# Fitting a minibinder to a Bacteroides DapH/DapD/GlmU-related protein

An exposed strand edge offers backbone hydrogen bonds, but only to a partner held at the right spacing. This site, on a DapH/DapD/GlmU-related protein from Bacteroides (possibly a single domain of it), sets such an edge beside a helix bearing both greasy and positively charged side chains. A binder has to suit both surfaces at once.

The target sequence is: MNFALSQSGNKMRTTIFEKIVEKKGSVPTLIHPSANVFKYTQLGRRVVVHMNTVVHPDVTVGDNTVLSYNVSVTHSTHIGKNCYLAFGAMLGAYTIVEDFVFIGIGAIEISGKVDSIGTFASVGAGAVVTKSVASYKCVAGNPAKLIKTLK

The 90-residue starting binder is: GLPEFTPEEIQKLEDLIKDKLGGDNVTVDVEQDDNKITITVDRDGEEETFPIVFTDDPEDDDTDIQLFSEELMDIIVDIEEYIVNVIESK

All structures and binding effects here are computed, and none is measured in a laboratory. A script chooses the substitutions, and each mutant is compared with the parent, the best design up to that point.

## The second helix and the loops nearby

What follows from changing binder phenylalanine 68 to tryptophan and isoleucine 87 to glutamate? Phe68 rests on target Pro33 and hydrogen-bonds through its backbone to target His32, while helical Ile87 touches target Lys23. The mutant ranks far lower, with no reliable placement on the target. Extra bulk or lost nonpolar contact could be responsible.

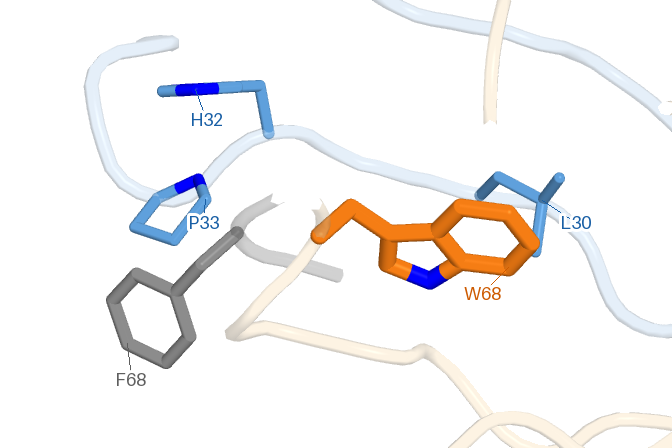
Phenylalanine 68 to tryptophan near target Leu30, His32 and Pro33, with the old side chain gray, the new one orange and target residues blue. Only one of the repeated predictions is pictured each time, with dashes for its possible hydrogen bonds; a bond that most other predictions lack is treated as absent in the text.

How does the binder respond to threonine 55 to glutamate, leucine 67 to tryptophan and glutamate 80 to serine? Thr55 and Leu67 pair backbones with target Lys24 and Ile31, respectively, and Leu67 also touches target Leu30. Glu80 lies against target Ile20 and Val27 and forms a salt bridge with Arg46. The combination greatly underperforms in silico, and its binding mode is uncertain. Serine cannot keep that bridge, though any of the substitutions may contribute.

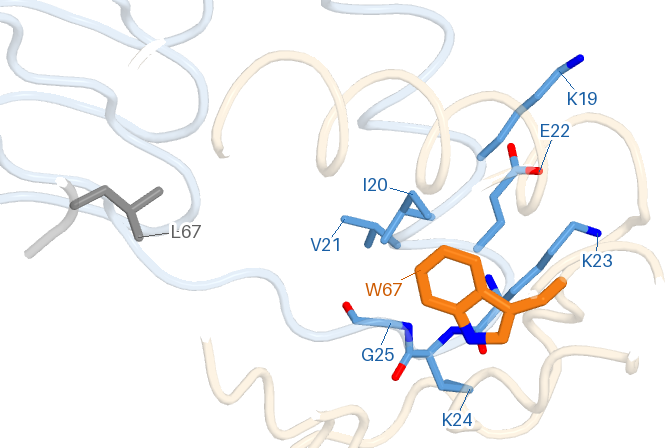
Leucine 67 to tryptophan, with the mutant superimposed on the parent's pose and target Lys19 through Gly25 drawn.

What about leucine 67 to isoleucine alone, at that loop contact with target Leu30 and Ile31? The mutant ranks about level with the parent, which stays. Both contacts survive, suggesting that a similarly sized hydrophobic residue serves equally well.

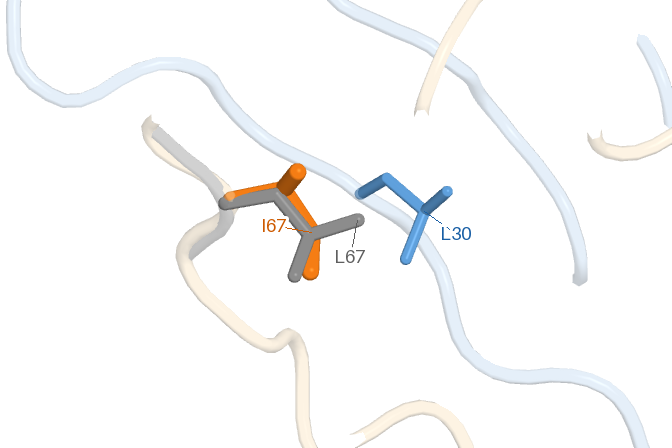
Leucine 67 to isoleucine beside target Leu30.

Suppose the binder takes isoleucine 52 to asparagine, threonine 55 to serine and valine 84 to aspartate? Ile52 grazes target Ser26 and Val27, Thr55 pairs with target Lys24, and Val84 sits against target Lys19 and Ile20. Together they are predicted to weaken binding sharply, and no dependable complex emerges. A charge pressed against target Ile20 is one plausible cause among several.

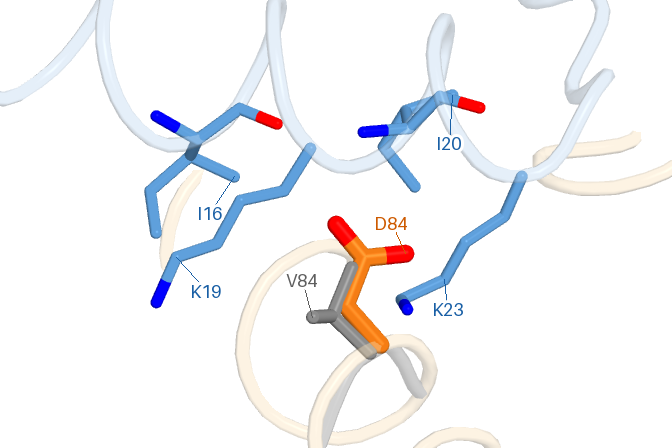
Valine 84 to aspartate, overlaid on the parent's pose, with target Ile16, Lys19, Ile20 and Lys23.

What comes of threonine 63 to tryptophan, glutamate 81 to serine and glutamate 88 to phenylalanine? Binder Thr63 brushes target Pro28 and Thr29, Glu81 touches target Ile16, and Glu88 forms a salt bridge with target Lys23. This mutant ranks far lower and cannot be placed with confidence. Removing acids from a helix that faces basic residues may contribute.

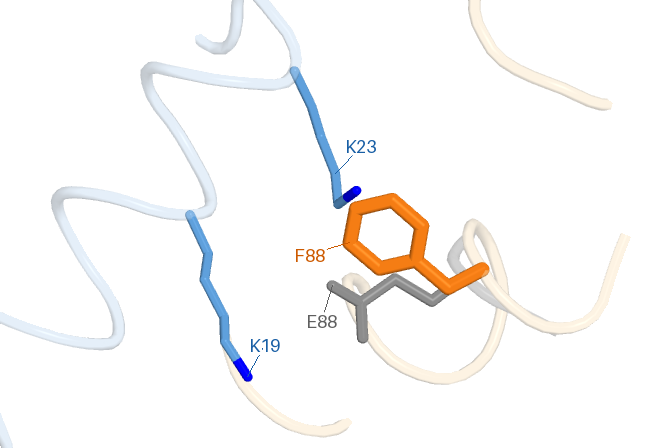
Glutamate 88 to phenylalanine, overlaid on the parent's pose, with target Lys19 and Lys23.

## The strands and their connecting loops

What is the effect of phenylalanine 50 to leucine with aspartate 64 to glutamate? Both sit in binder strands, Phe50 against target Val27 and Pro28, and Asp64 against target Thr29 and Ile31. The pair outperforms the parent in silico and is carried forward. Leu50 touches only Pro28, Glu64 touches only Thr29, and binder Glu88 loses its salt bridge, so the contacts do not explain the gain.

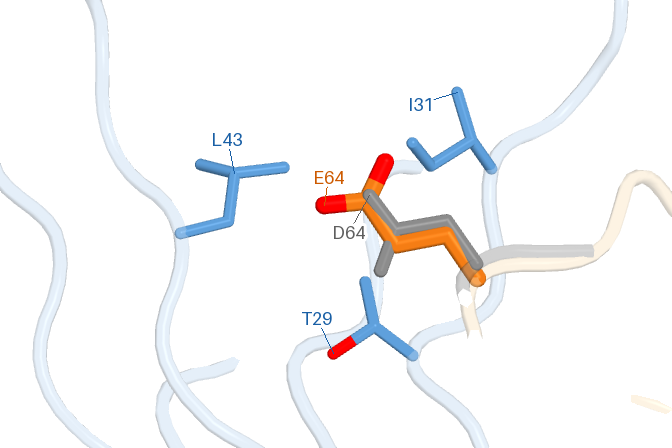
Aspartate 64 to glutamate with target Thr29, Ile31 and Leu43.

How do the loops take isoleucine 52 to glycine, aspartate 61 to glutamate and aspartate 62 to glycine? In this parent, Ile52 touches target Val27, Asp61 forms a salt bridge with target Arg45, and Asp62 has no lasting partner. The set is predicted to stabilize the complex and becomes the parent. Glu61 keeps the bridge, Gly52 only skims the target, and Leu50 leaves target Pro28. Binder Thr55 replaces Val53 in pairing with target Ser26, while binder Phe54 moves from target Lys23 to Ile20. Glycine's flexibility may permit this shift, though no substitution is tested alone.

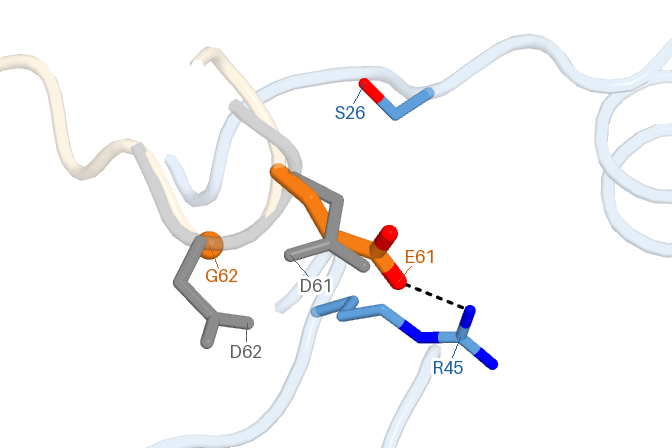
Aspartate 61 to glutamate and aspartate 62 to glycine, with target Ser26 and Arg45.

What happens with isoleucine 65 to tyrosine and phenylalanine 68 to aspartate? Binder Ile65 covers target Pro28 and pairs with Thr29 and Ile31, while Phe68 meets target His32 and Pro33. The mutant ranks lower. Those contacts persist and Asp68 adds a hydrogen bond to His32, but binder Gln66 slips off Pro33. The extra bond evidently does not guarantee a better fit.

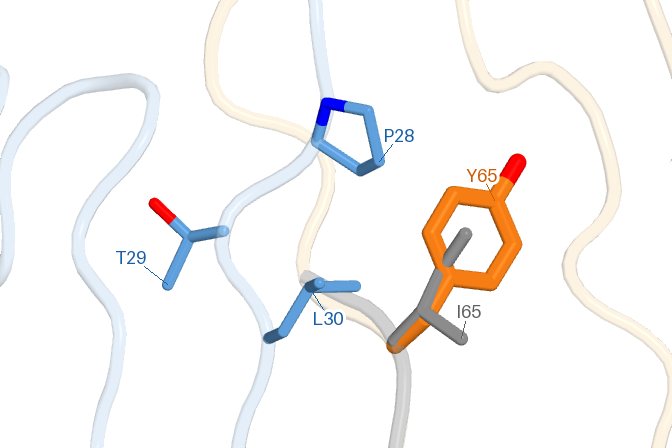
Isoleucine 65 to tyrosine with target Pro28, Thr29 and Leu30.

## The rim of the interface

How does glutamate 88 to methionine fare, at the binder helix's contact with target Lys23? Predicted binding is much weaker, and the pose is unresolved. Although this parent has no salt bridge there, an acid probably complements target Lys19 and Lys23, which also fits the earlier phenylalanine mutant.

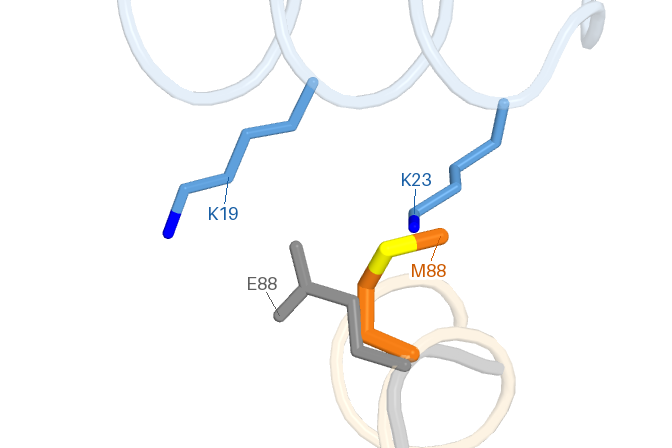
Glutamate 88 to methionine, overlaid on the parent's pose, with target Lys19 and Lys23.

What does glutamate 64 to tyrosine do, where the binder strand now lies over target Thr29 and Ile31? It is predicted to destabilize the complex considerably. Tyr64 keeps both contacts and reaches target Leu43, hydrogen-bonding to its backbone. However, binder Thr63 loses target Pro28, Glu80 loses target Val27, and Glu88 swings from target Lys23 to Lys19. The ring may gain its reach by displacing the rest of the binder.

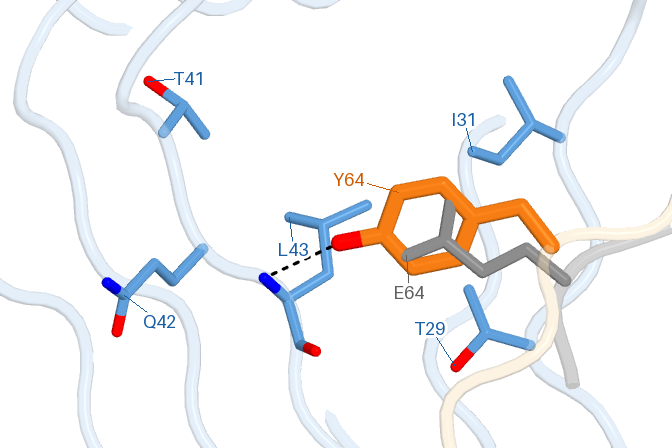
Glutamate 64 to tyrosine with target Thr29, Ile31, Thr41, Gln42 and Leu43.

And glycine 52 to threonine, in the loop that skims target Ser26 through Pro28? The mutant ranks far below the parent. Thr52 gains no real contact, and binder Glu88 trades target Lys23 for a salt bridge with Lys19. The shifted loop may need glycine's freedom, although the contacts show little.

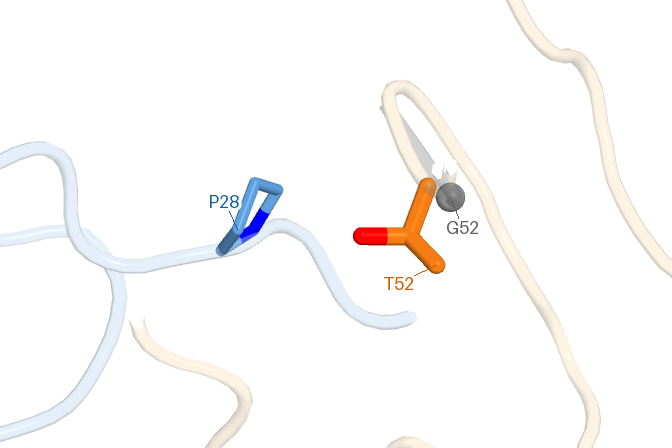
Glycine 52 to threonine near target Pro28.

What results from phenylalanine 68 to valine with valine 77 to isoleucine? Binder Phe68 meets target His32 and Pro33, and helical Val77 touches target Phe3, Arg13 and Ile16. In silico, the pair underperforms by a wide margin. Ile77 loses Phe3, Val68 moves to target Leu30 and Ile31, and binder Glu64 takes over from Thr63 in pairing with target Thr29. The bridge to target Arg45 also goes. The strand appears to slip out of register.

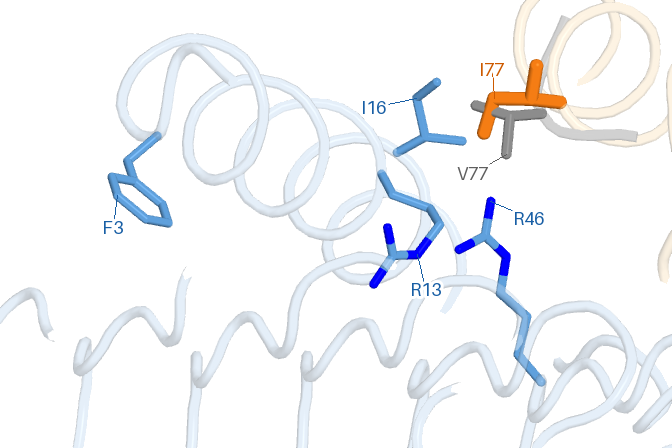
Valine 77 to isoleucine with target Phe3, Arg13, Ile16 and Arg46.

## Along the target's edge, Lys24 to Pro33

How does the binder handle glutamate 61 to aspartate, glutamate 64 to aspartate and isoleucine 65 to alanine? Glu61 bridges to target Arg45, Glu64 touches target Thr29 and Ile31, and Ile65 pairs with both while covering Pro28. The mutant ranks far lower, without a credible pose. Both aspartates occur in earlier designs that dock, which casts suspicion on alanine, a small side chain and poor strand former.

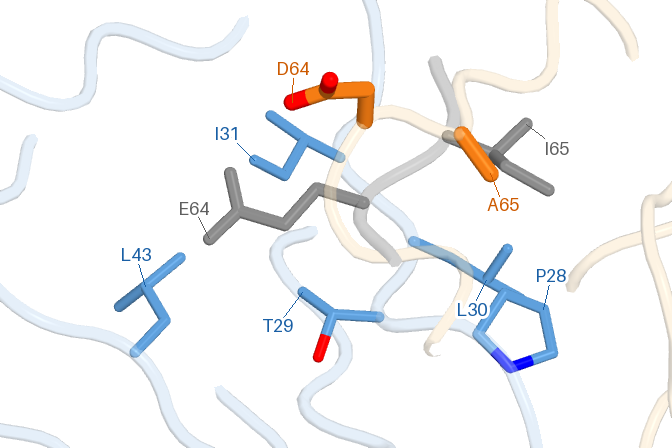
Isoleucine 65 to alanine and glutamate 64 to aspartate, with target Pro28 through Ile31 and Leu43.

What about glycine 52 to leucine with aspartate 56 to glutamate? These binder residues lightly brush target Ser26 through Pro28 and Lys24 through Gly25, respectively. The change is predicted to weaken binding. Leu52 reaches target Val27 and Glu56 bridges to Lys24, but the bridge to target Arg45 disappears. Binder Val53 and Thr55 revert to their starting backbone partners, again suggesting that glycine supports the newer register.

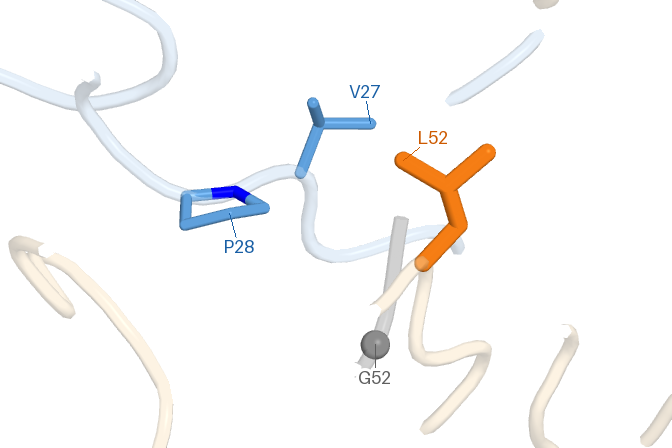
Glycine 52 to leucine with target Val27 and Pro28.

What follows from threonine 63 to glycine and methionine 73 to asparagine? Binder Thr63 touches target Pro28 and pairs with Thr29, while helical Met73 nestles among target Leu30, Ile31, His32, Val48 and His50. The mutant underperforms badly in silico, leaving its placement unclear. Short, polar asparagine probably fills that hollow poorly, and glycine may loosen the pairing.

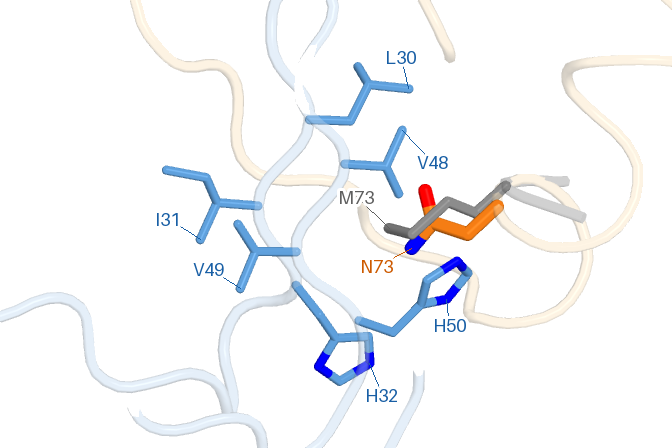
Methionine 73 to asparagine with target Leu30 through His32 and Val48 through His50.

How does threonine 55 to glutamate fare alone, now that this binder position pairs with target Ser26? It ranks much lower. The backbone bond vanishes, as do the binder's bridge to target Arg45 and Glu80's contact with target Val27. Threonine's branched side chain may help hold the strand in shape.

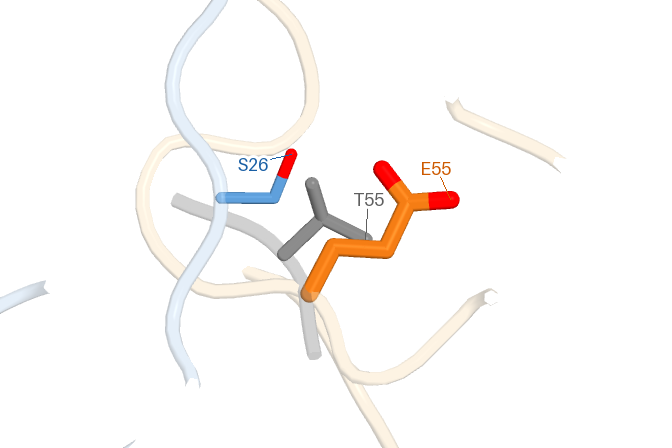
Threonine 55 to glutamate beside target Ser26.

What of valine 53 to leucine, at a binder strand position that only grazes target Ser26 through Pro28? The complex is predicted to be far less stable. Leu53 now touches target Val27 and binder Thr55 rests against Ser26, but binder Glu80 loses Val27. The longer side chain may crowd the helix away.

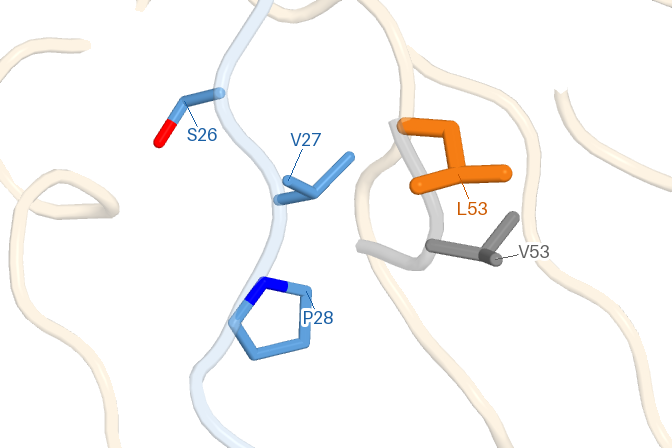
Valine 53 to leucine with target Ser26, Val27 and Pro28.

What does phenylalanine 68 to arginine do at the binder loop facing target His32 and Pro33? It is predicted to strengthen binding and is kept. Arg68 makes the same backbone hydrogen bond and Pro33 contact, so contacts alone give no reason. A positive charge may relieve repulsion within this acidic binder.

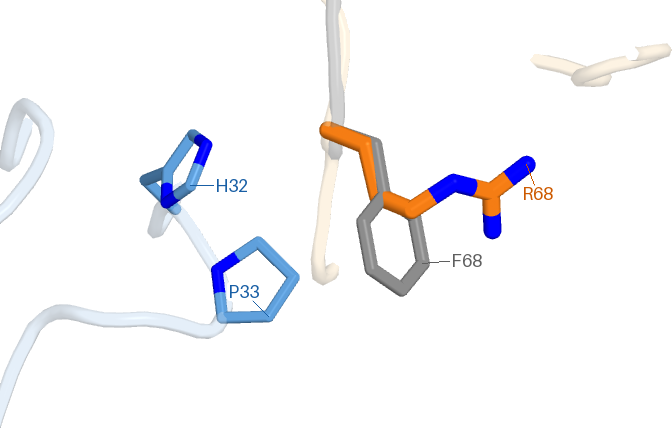
Phenylalanine 68 to arginine with target His32 and Pro33.

## What this target wants

The Arg68 mutant is the best design overall, ranking far above the start with a confidently predicted interface. It also carries Leu50, Gly52, Glu61, Gly62 and Glu64.

Its sequence is: GLPEFTPEEIQKLEDLIKDKLGGDNVTVDVEQDDNKITITVDRDGEEETLPGVFTDDPEDEGTEIQLRSEELMDIIVDIEEYIVNVIESK

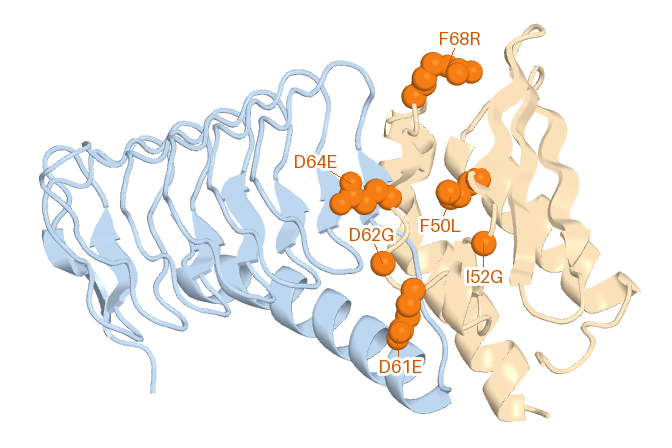
The final complex, with the target pale blue, the binder pale orange and side chains that differ from the start as orange spheres.

The predictions favor backbone pairing from binder Thr55 to target Ser26, and from binder Thr63, Ile65 and Leu67 to target Thr29 and Ile31. Branched side chains suit these positions, and isoleucine matches leucine at 67. Around them, the binder does best with glycine at 52, valine at 53, glutamate at 64 and arginine at 68.

On the binder helix, the favored design sets nonpolar Met73, Ile76, Val77 and Val84 against target Leu30, Ile16 and Ile20. Acids supply the polar contacts, with Glu70 hydrogen-bonding to target His50, Met51 and Tyr69, Glu80 bridging to target Arg46, and Glu88 beside target Lys23. Of these helix positions, only 88 is tested alone.

The predictions disfavor threonine at binder position 52, leucine at 53, glutamate at 55, tyrosine at 64 and methionine at 88. They also caution against gaining a local contact at the expense of the strand's register or the helix's packing.